The target was an ABM domain-containing protein.

Target sequence: MTAADQDAEPVVLYAEFTARADSVAVVEGLITDYAQTVRAEPGNVTFDVYRREESPAEFVVFEIYRDRAAFEAHLGAEPGRAFNEVLVQHIEGAGSDLHFLTPVTR

Starting nanobody, numbered sequentially along the chain: EVQLVESGGGLVQPGGSLTLSCAASGFISAIYMMAWYRQAPGKKRELVAGIDSDGDIKYMDSVKGRFTISRDNAKNSVYLQMNSLRAEDTAVYYCAAIFRHLGLSTYWGQGTLVTVSS

Folding the sequences together gives this model.
């Protein structure tokens, strides 16, 4: 097993963050626009955004990138940097909690 | 994927010392900051010390002069040297890897318990 073999595997993750109580609609608008940009990235397979029904200010973002290089390109992209600077003004804490996943089913 | 392997926790008497270690693997080049947080029972998790990719270091006020964070890039590891330990330092200590993703995204280690008691 080489590093190149591990780098070819899809990167699957989800992120969680909580909008400030007065900012849920603002955050929805911001991430809706941003999702269009992320989905246009050549290496993005999935970028789906949800709010928890029981706690509507809590956002969950499910993401798949085709490989490690695609995810690293996403992290380095300027639209993401600009989005992050605005997002942190409207959420609790400094950002999201991040969870990498291993697929079990198709 | 990112993996954080923490070690070094344990029971120590007041005034004693411990070294916590956290070895990172996976998307190491993508990590913006490595940090130690702690959580005592009934309290919120708080930043103890952090070191970013530029080498900038932060400490919470109550640990300045007693704790030292350092990084070994060859081993992809971060260390927390804890000296002059006090009872109020008792907590579960968490290693954290921080990414610039949807704000500053945090991936948490499993935690290691530090107990400072006579």
């Amino acid at each position: 097993m080489t590093a190149a073999d591990q780098d070819a595997e899809p990167v699957v993750l989800y992120a969680e963050f909580t909008a400030r109580a007065d900012s849920v609609a603002v955050v929805e608008g911001l991430i809706t626009d941003y999702a269009q940009t992320v989905r246009a990235e050549p290496g993005n397979v999935t970028f789906d955004v949800y709010r928890r029904e029981e706690s509507p200010a809590e956002f969950v973002v499910f993401e798949i990138y085709r490989d490690r290089a695609a995810f690293e390109a996403h992290l380095g992209a300027e639209p993401g940097r600009a989005f992050n600077e605005v997002l942190v003004q409207h959420i609790e804490g400094a950002g999201s909690d991040l969870h990498f996943l291993t697929p079990v089913t198709r | 994927e990112v993996q954080l392997v923490e070690s070094g926790g344990g029971l120590v008497q007041p005034g004693g010392s411990l070294t916590l270690s956290c070895a990172a693997s996976g998307f190491i080049s993508a990590i913006y900051m490595m940090a130690w947080y702690r959580q005592a029972p009934g309290k919120k998790r708080e930043l103890v010390a952090g070191i970013d990719s530029d080498g900038d270091i932060k400490y919470m006020d109550s640990v300045k002069g007693r704790f030292t964070i350092s990084r070994d890039n060859a081993k992809n590891s971060v260390y927390l040297q804890m000296n002059s330990l006090r009872a109020e330092d008792t907590a579960v200590y968490y290693c954290a890897a921080i990414f610039r993703h949807l704000g500053l995204s945090t991936y948490w280690g499993q935690g290691t318990l530090v107990t400072v008691s006579s």

All structures and outcomes here came from computed predictions of the interface, and none was measured.

## Candidate 1: p.Thr106Arg

The first substitution put arginine in place of Thr106 in the binder's CDR3, where threonine made only backbone-to-backbone hydrogen bonds, with target Ser96 and Leu98. The candidate ranked better than the start and became the running best.

Arg106 kept that pairing and added a salt bridge to target Asp97, plus hydrogen bonds to the backbone of target Gly95 and Ser96. In this background, a long cationic side chain reaching a nearby carboxylate probably helped secure the paired segment.

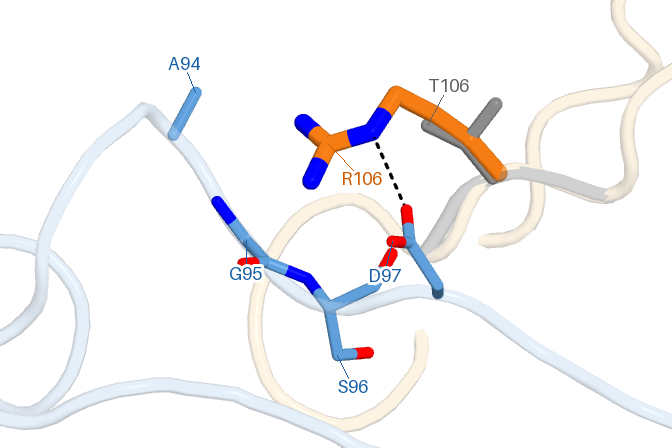
Close-up of p.Thr106Arg, with the old side chain gray, the new one orange, and target Ala94, Gly95, Ser96 and Asp97 blue. Dashes in these pictures mark polar contacts in a single prediction; the text counts only contacts that most of the models share.

## Candidate 2: p.His101Lys

Binder His101 in CDR3 hydrogen-bonded to target Glu63 and His74 and lay against His74 and Leu75. Lysine here was predicted to be neutral, so histidine stayed.

Lys101 formed a salt bridge with target Glu63, kept the bond to His74, and rested against Phe71, Leu75 and Leu98. Its amine and hydrocarbon stem apparently filled the polar and packing roles of the histidine ring.

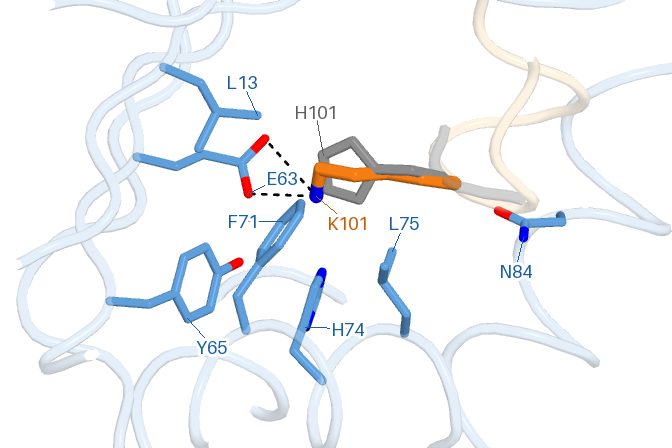
The p.His101Lys site with target residues including Glu63, Phe71, His74 and Leu75.

## Candidate 3: p.Ser105Ala

Alanine removed the hydroxyl of CDR3 Ser105, a residue that hydrogen-bonded to target Ser96 and touched Leu98. The candidate ranked about level with the running best and was not kept.

Ala105 still touched target Leu98, but the hydrogen bond was gone, as was a backbone bond between binder Leu104 and target Ser96. The hydroxyl seemed to bring little net benefit.

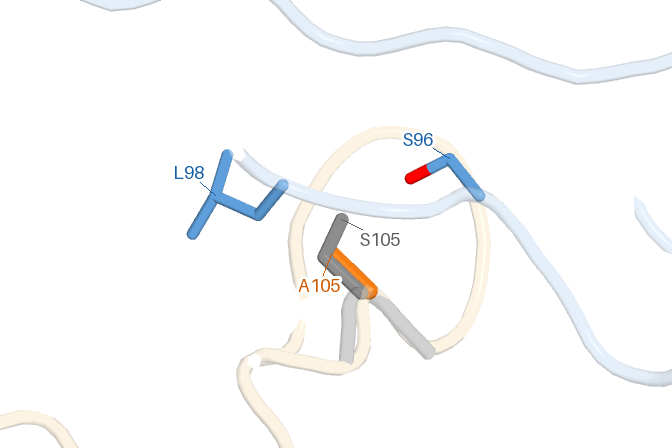
The p.Ser105Ala site beside target Ser96 and Leu98.

## Candidate 4: p.Ala30Tyr

In the binder's CDR1, Ala30 only grazed target Leu75. Tyrosine was predicted to be tolerated, without an advantage, and the running best stood.

The ring lay against target Glu72, Leu75 and Gly76, while binder Ser29 lost its hydrogen bond to Glu72. The added packing may have been offset by lost polar contact.

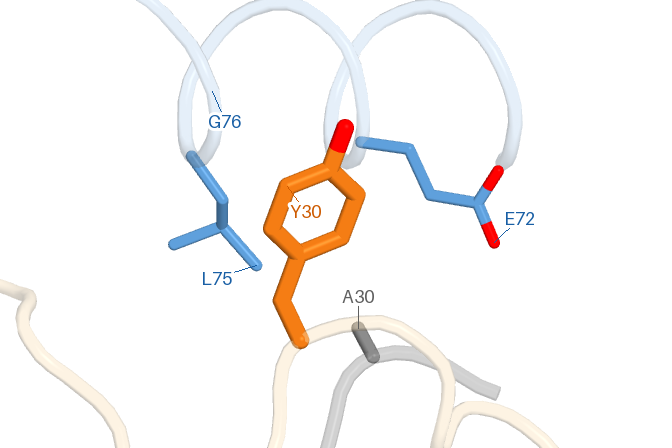
View of p.Ala30Tyr with target Glu72, Leu75 and Gly76.

## Candidate 5: p.Arg106Ile

Isoleucine replaced binder Arg106, which formed the salt bridge to target Asp97 and bonded to the backbone of Gly95 and Ser96. This ranked worse, and arginine was retained.

Ile106 preserved only the backbone pairing with target Ser96 and Leu98, and nearby binder Leu104 lost its backbone bond to target Ala94. The likely cost was giving up arginine's side-chain contacts with none in their place.

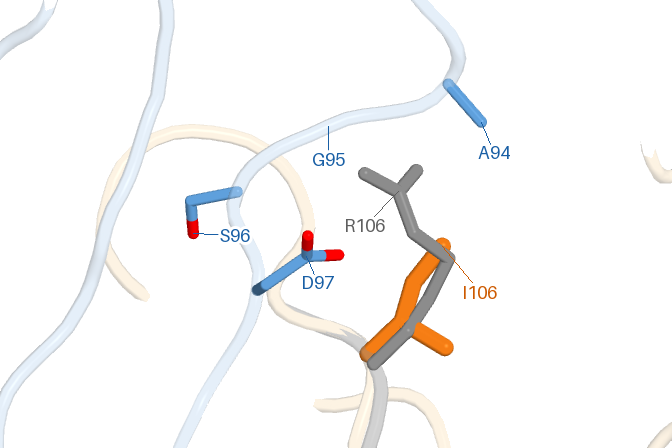
View of p.Arg106Ile with target Ala94, Gly95, Ser96 and Asp97.

## Candidate 6: p.Tyr107Trp

Tyr107, at the end of the binder's CDR3, rested on target Phe100. Enlarging it to tryptophan left the ranking essentially unchanged, so tyrosine remained.

Trp107 met the same phenylalanine. Either aromatic side chain appeared able to cover this hydrophobic spot, and the larger one found no additional partner.

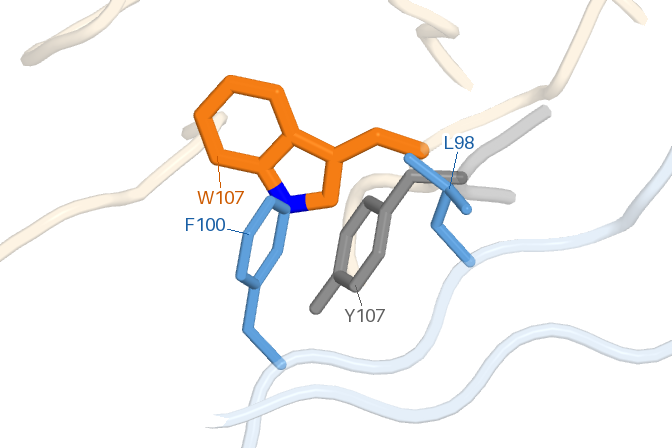
Close-up of p.Tyr107Trp with target Leu98 and Phe100.

## Candidate 7: p.Tyr107Glu

The same binder tyrosine, lying on target Phe100, was next changed to glutamate. The substitution was predicted to be deleterious and was dropped.

Glu107 still touched Phe100, but a charged carboxylate is probably a poor replacement for an aromatic face against a nonpolar ring. Binder Ser105 and Leu104 also lost hydrogen bonds to target Ser96.

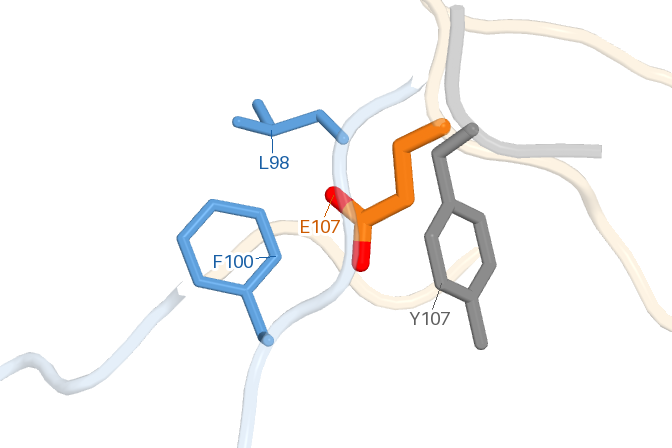
Close-up of p.Tyr107Glu with target Leu98 and Phe100.

## Candidate 8: p.Arg106Gln

Glutamine, polar but uncharged, took the place of binder Arg106, the partner of target Asp97. The candidate ranked worse than the running best and was set aside.

Gln106 maintained the backbone pairing with target Ser96 and Leu98, but its side chain reproduced neither the salt bridge nor arginine's hydrogen bonds. Polarity alone did not seem sufficient.

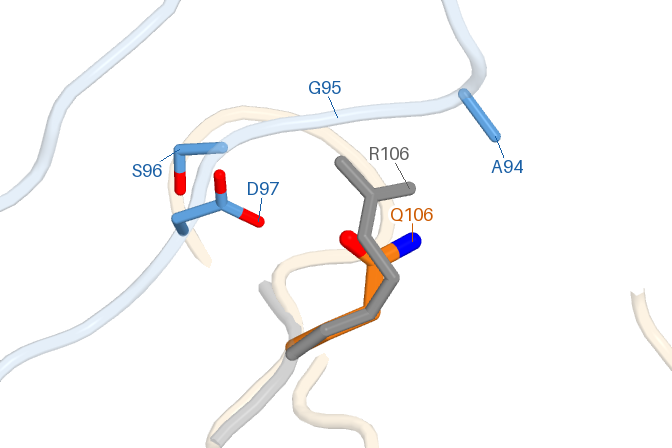
The p.Arg106Gln site alongside target Ala94, Gly95, Ser96 and Asp97.

## Candidate 9: p.Arg106Leu

Binder Arg106, with its side-chain links to target Gly95, Ser96 and Asp97, was then exchanged for leucine. The effect was predicted to be neutral, and arginine stayed in the running best.

Leu106 held the backbone pairing and settled against target Ala94 and Gly95, which neither isoleucine nor glutamine had done. That packing may have compensated for the salt bridge, suggesting that a positive charge was not essential.

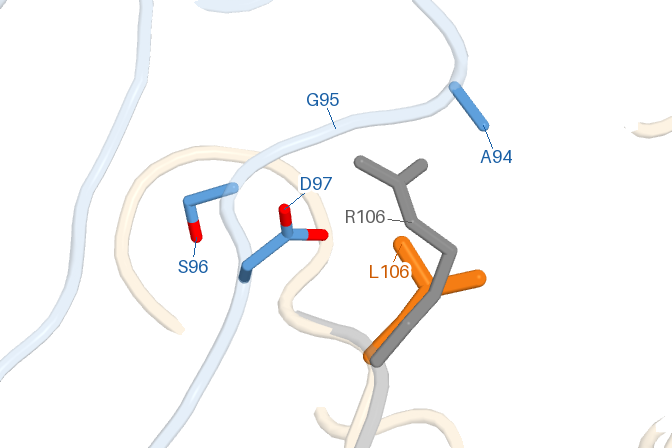
The p.Arg106Leu site alongside target Ala94, Gly95, Ser96 and Asp97.

## Candidate 10: p.Gly26Gln

Gly26 in the binder's CDR1, in marginal contact with target Arg68, became glutamine. This was predicted to be advantageous, and Gln26 joined Arg106 in the running best.

Glutamine also only brushed Arg68, so its own contacts did not explain the gain. Elsewhere, binder Phe99 gained contact with target Leu75 and binder Leu102 with target Phe83, while some hydrogen bonds shifted or disappeared. An indirect effect on how the loops sat was possible.

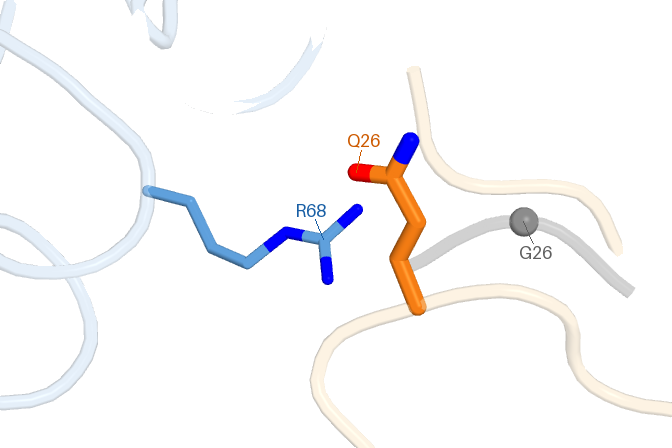
View of p.Gly26Gln with target Arg68.

## Candidate 11: p.Gln26Tyr

The new binder Gln26, at the fringe of target Arg68, was replaced by tyrosine. The result ranked worse, leaving glutamine in place.

Tyr26 leaned on target Gln6 instead, and the backbone hydrogen bonds of CDR3 rearranged. These contacts gave no clear reason for the decline, though they showed that extra packing need not improve a design.

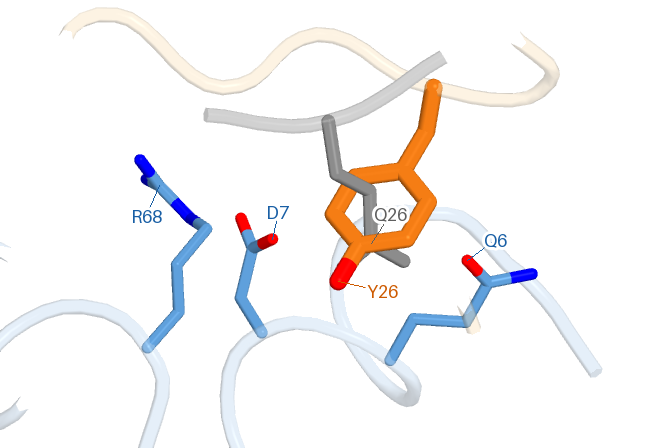
View of p.Gln26Tyr with target Gln6, Asp7 and Arg68.

## Candidate 12: p.His101Tyr

Tyrosine was tried at binder His101, which bonded to target Glu63 and His74, touched Leu75, and reached Asn84 through its backbone. The change was predicted to be damaging and was not carried forward.

Tyr101 still bonded to Glu63 and His74 and touched Leu75, but lost the link to Asn84. Binder Val2, Phe27 and Leu102 also lost their packing against target Phe100, Arg68 and Val61, respectively. A site that accepted histidine or flexible lysine may have fitted the larger, rigid ring only by displacing other parts of the binder.

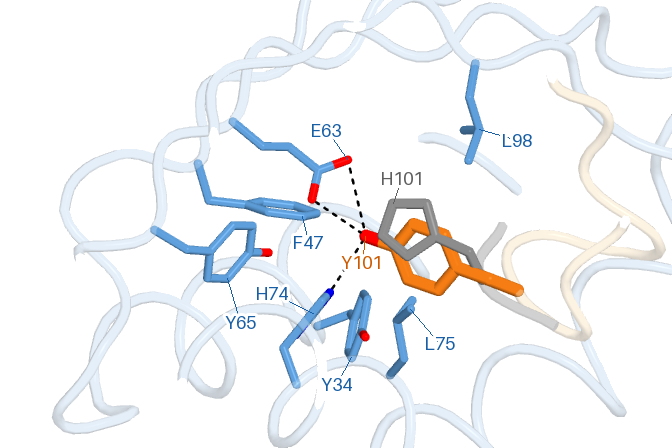
Close-up of p.His101Tyr among target residues including Glu63, Tyr65, His74 and Leu75.

## Candidate 13: p.Ile28Tyr

Binder Ile28 in CDR1 had no consistent contact with the target. With tyrosine there, the candidate ranked about the same, and isoleucine was kept.

Tyr28 found no steady partner either, and the other contacts were unchanged. The position probably contributed little to the interface.

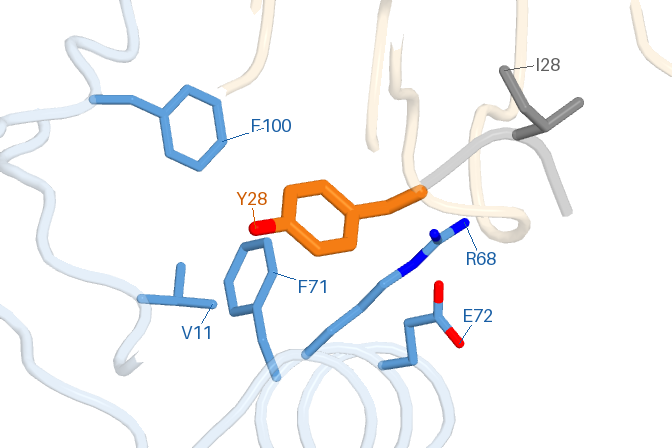
The p.Ile28Tyr site with target residues including Arg68, Phe71 and Glu72.

## Candidate 14: p.Ser105Thr

Threonine added a methyl group to binder Ser105, which bonded to target Ser96 and lay against Leu98. The candidate ranked far worse and was discarded.

Thr105 hydrogen-bonded to Ser96 and touched both target residues. However, binder Phe99 lost contact with target Leu98, and binder Leu104 lost its backbone bond to Ser96. Since alanine had been tolerated, the likely problem was branching at the beta carbon, which places bulk close to the backbone where the chains meet.

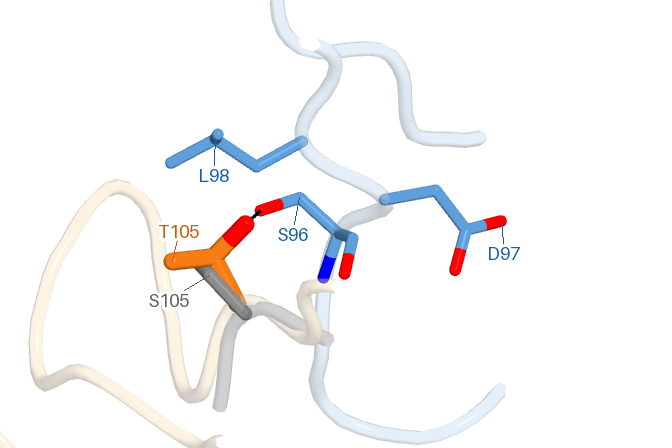
Close-up of p.Ser105Thr with target Ser96, Asp97 and Leu98.

## Candidate 15: p.Ser105Gly

Glycine removed the side chain with which binder Ser105 contacted target Ser96 and Leu98. Predicted to be beneficial, the substitution entered the running best alongside Gln26 and Arg106.

Gly105 made only glancing contact with those residues. Meanwhile, binder Phe99 gained packing against target Phe100, binder His101 did so against target Glu63, and binder Ser29 recovered its bond to target Glu72. Less bulk or greater backbone freedom may have let the surrounding loop settle more comfortably.

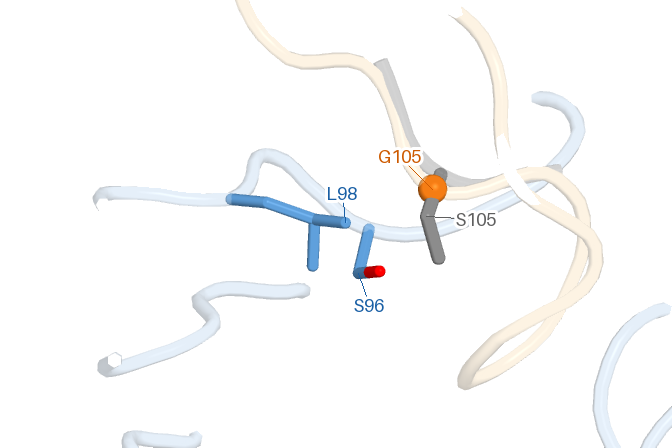
Close-up of p.Ser105Gly with target Ser96 and Leu98.

## Candidate 16: p.Gly105Val

Binder Gly105, which scarcely met target Ser96 and Leu98, was changed to valine. This was predicted to be strongly deleterious, so glycine remained.

Val105 lay against target Leu98, but binder Phe99 came away from both Leu98 and Phe100, and binder His101 no longer packed against target Glu63. Valine resembles threonine in shape, and their shared result pointed to crowding by a branched side chain, whether polar or not.

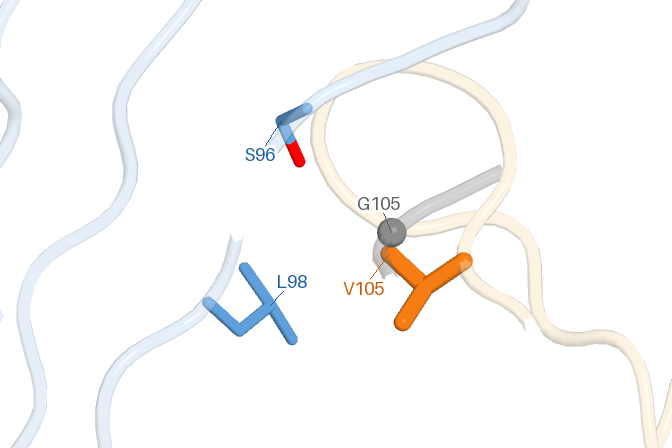
The p.Gly105Val site beside target Ser96 and Leu98.

## Candidate 17: p.Arg106Thr

Binder Arg106, still linked to target Asp97 and the backbone of Gly95, was returned to the original threonine. The ranking hardly moved, and the running best kept arginine.

Thr106 made only the backbone bonds to target Ser96 and Leu98. Arginine's earlier advantage thus seemed to depend on context: with Gln26 and Gly105 present, the loop may have needed the salt bridge less, although their roles in this were not separated.

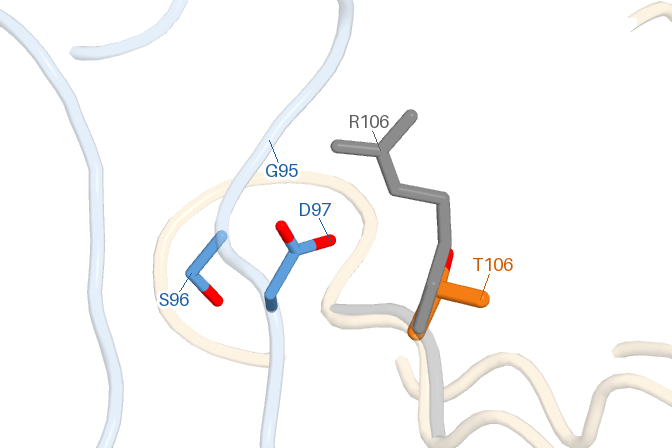
View of p.Arg106Thr with target Gly95, Ser96 and Asp97.

## The design and the target's preferences

The overall best was candidate 15, carrying p.Gly26Gln/p.Ser105Gly/p.Thr106Arg. It ranked far better than the start, and its interface was predicted with confidence.

Final sequence: EVQLVESGGGLVQPGGSLTLSCAASQFISAIYMMAWYRQAPGKKRELVAGIDSDGDIKYMDSVKGRFTISRDNAKNSVYLQMNSLRAEDTAVYYCAAIFRHLGLGRYWGQGTLVTVSS

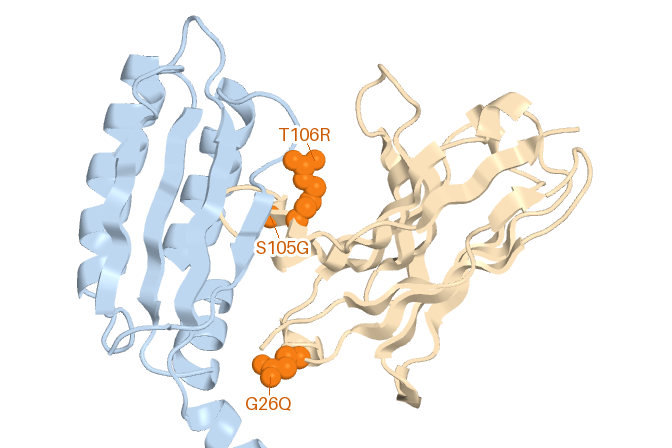
The whole final complex, with the target pale blue, the binder pale orange, and the side chains that differ from the start as orange spheres.

The predictions favored a binder whose CDR3 carried the interface, pairing the backbone of Leu102, Leu104 and residue 106 with the target stretch from Ala94 to Leu98. Around that pairing, binder Phe99 covered target Leu98 and Phe100, and binder Leu102 met target Val61 and Phe83. In CDR1, Phe27 and Ser29 engaged target Arg68 and Glu72. These supporting side chains were never varied, so their importance was inferred from contacts alone.

At binder position 101, the predictions favored a compact or flexible hydrogen-bond donor, histidine or lysine, facing target Glu63 and His74. At 107 they favored an aromatic ring, tyrosine or tryptophan, over target Phe100. Position 105 did best with glycine, with serine and alanine as workable small alternatives. Arginine suited position 106 beside target Asp97, though leucine matched it in one background and threonine in the final one. Glutamine was preferred at 26 for unclear reasons, while tyrosine at 28 or 30 added nothing.

The predictions argued most strongly against beta-branched threonine or valine at binder position 105. They also disfavored tyrosine at 26 or 101, glutamate at 107, and isoleucine or glutamine at 106.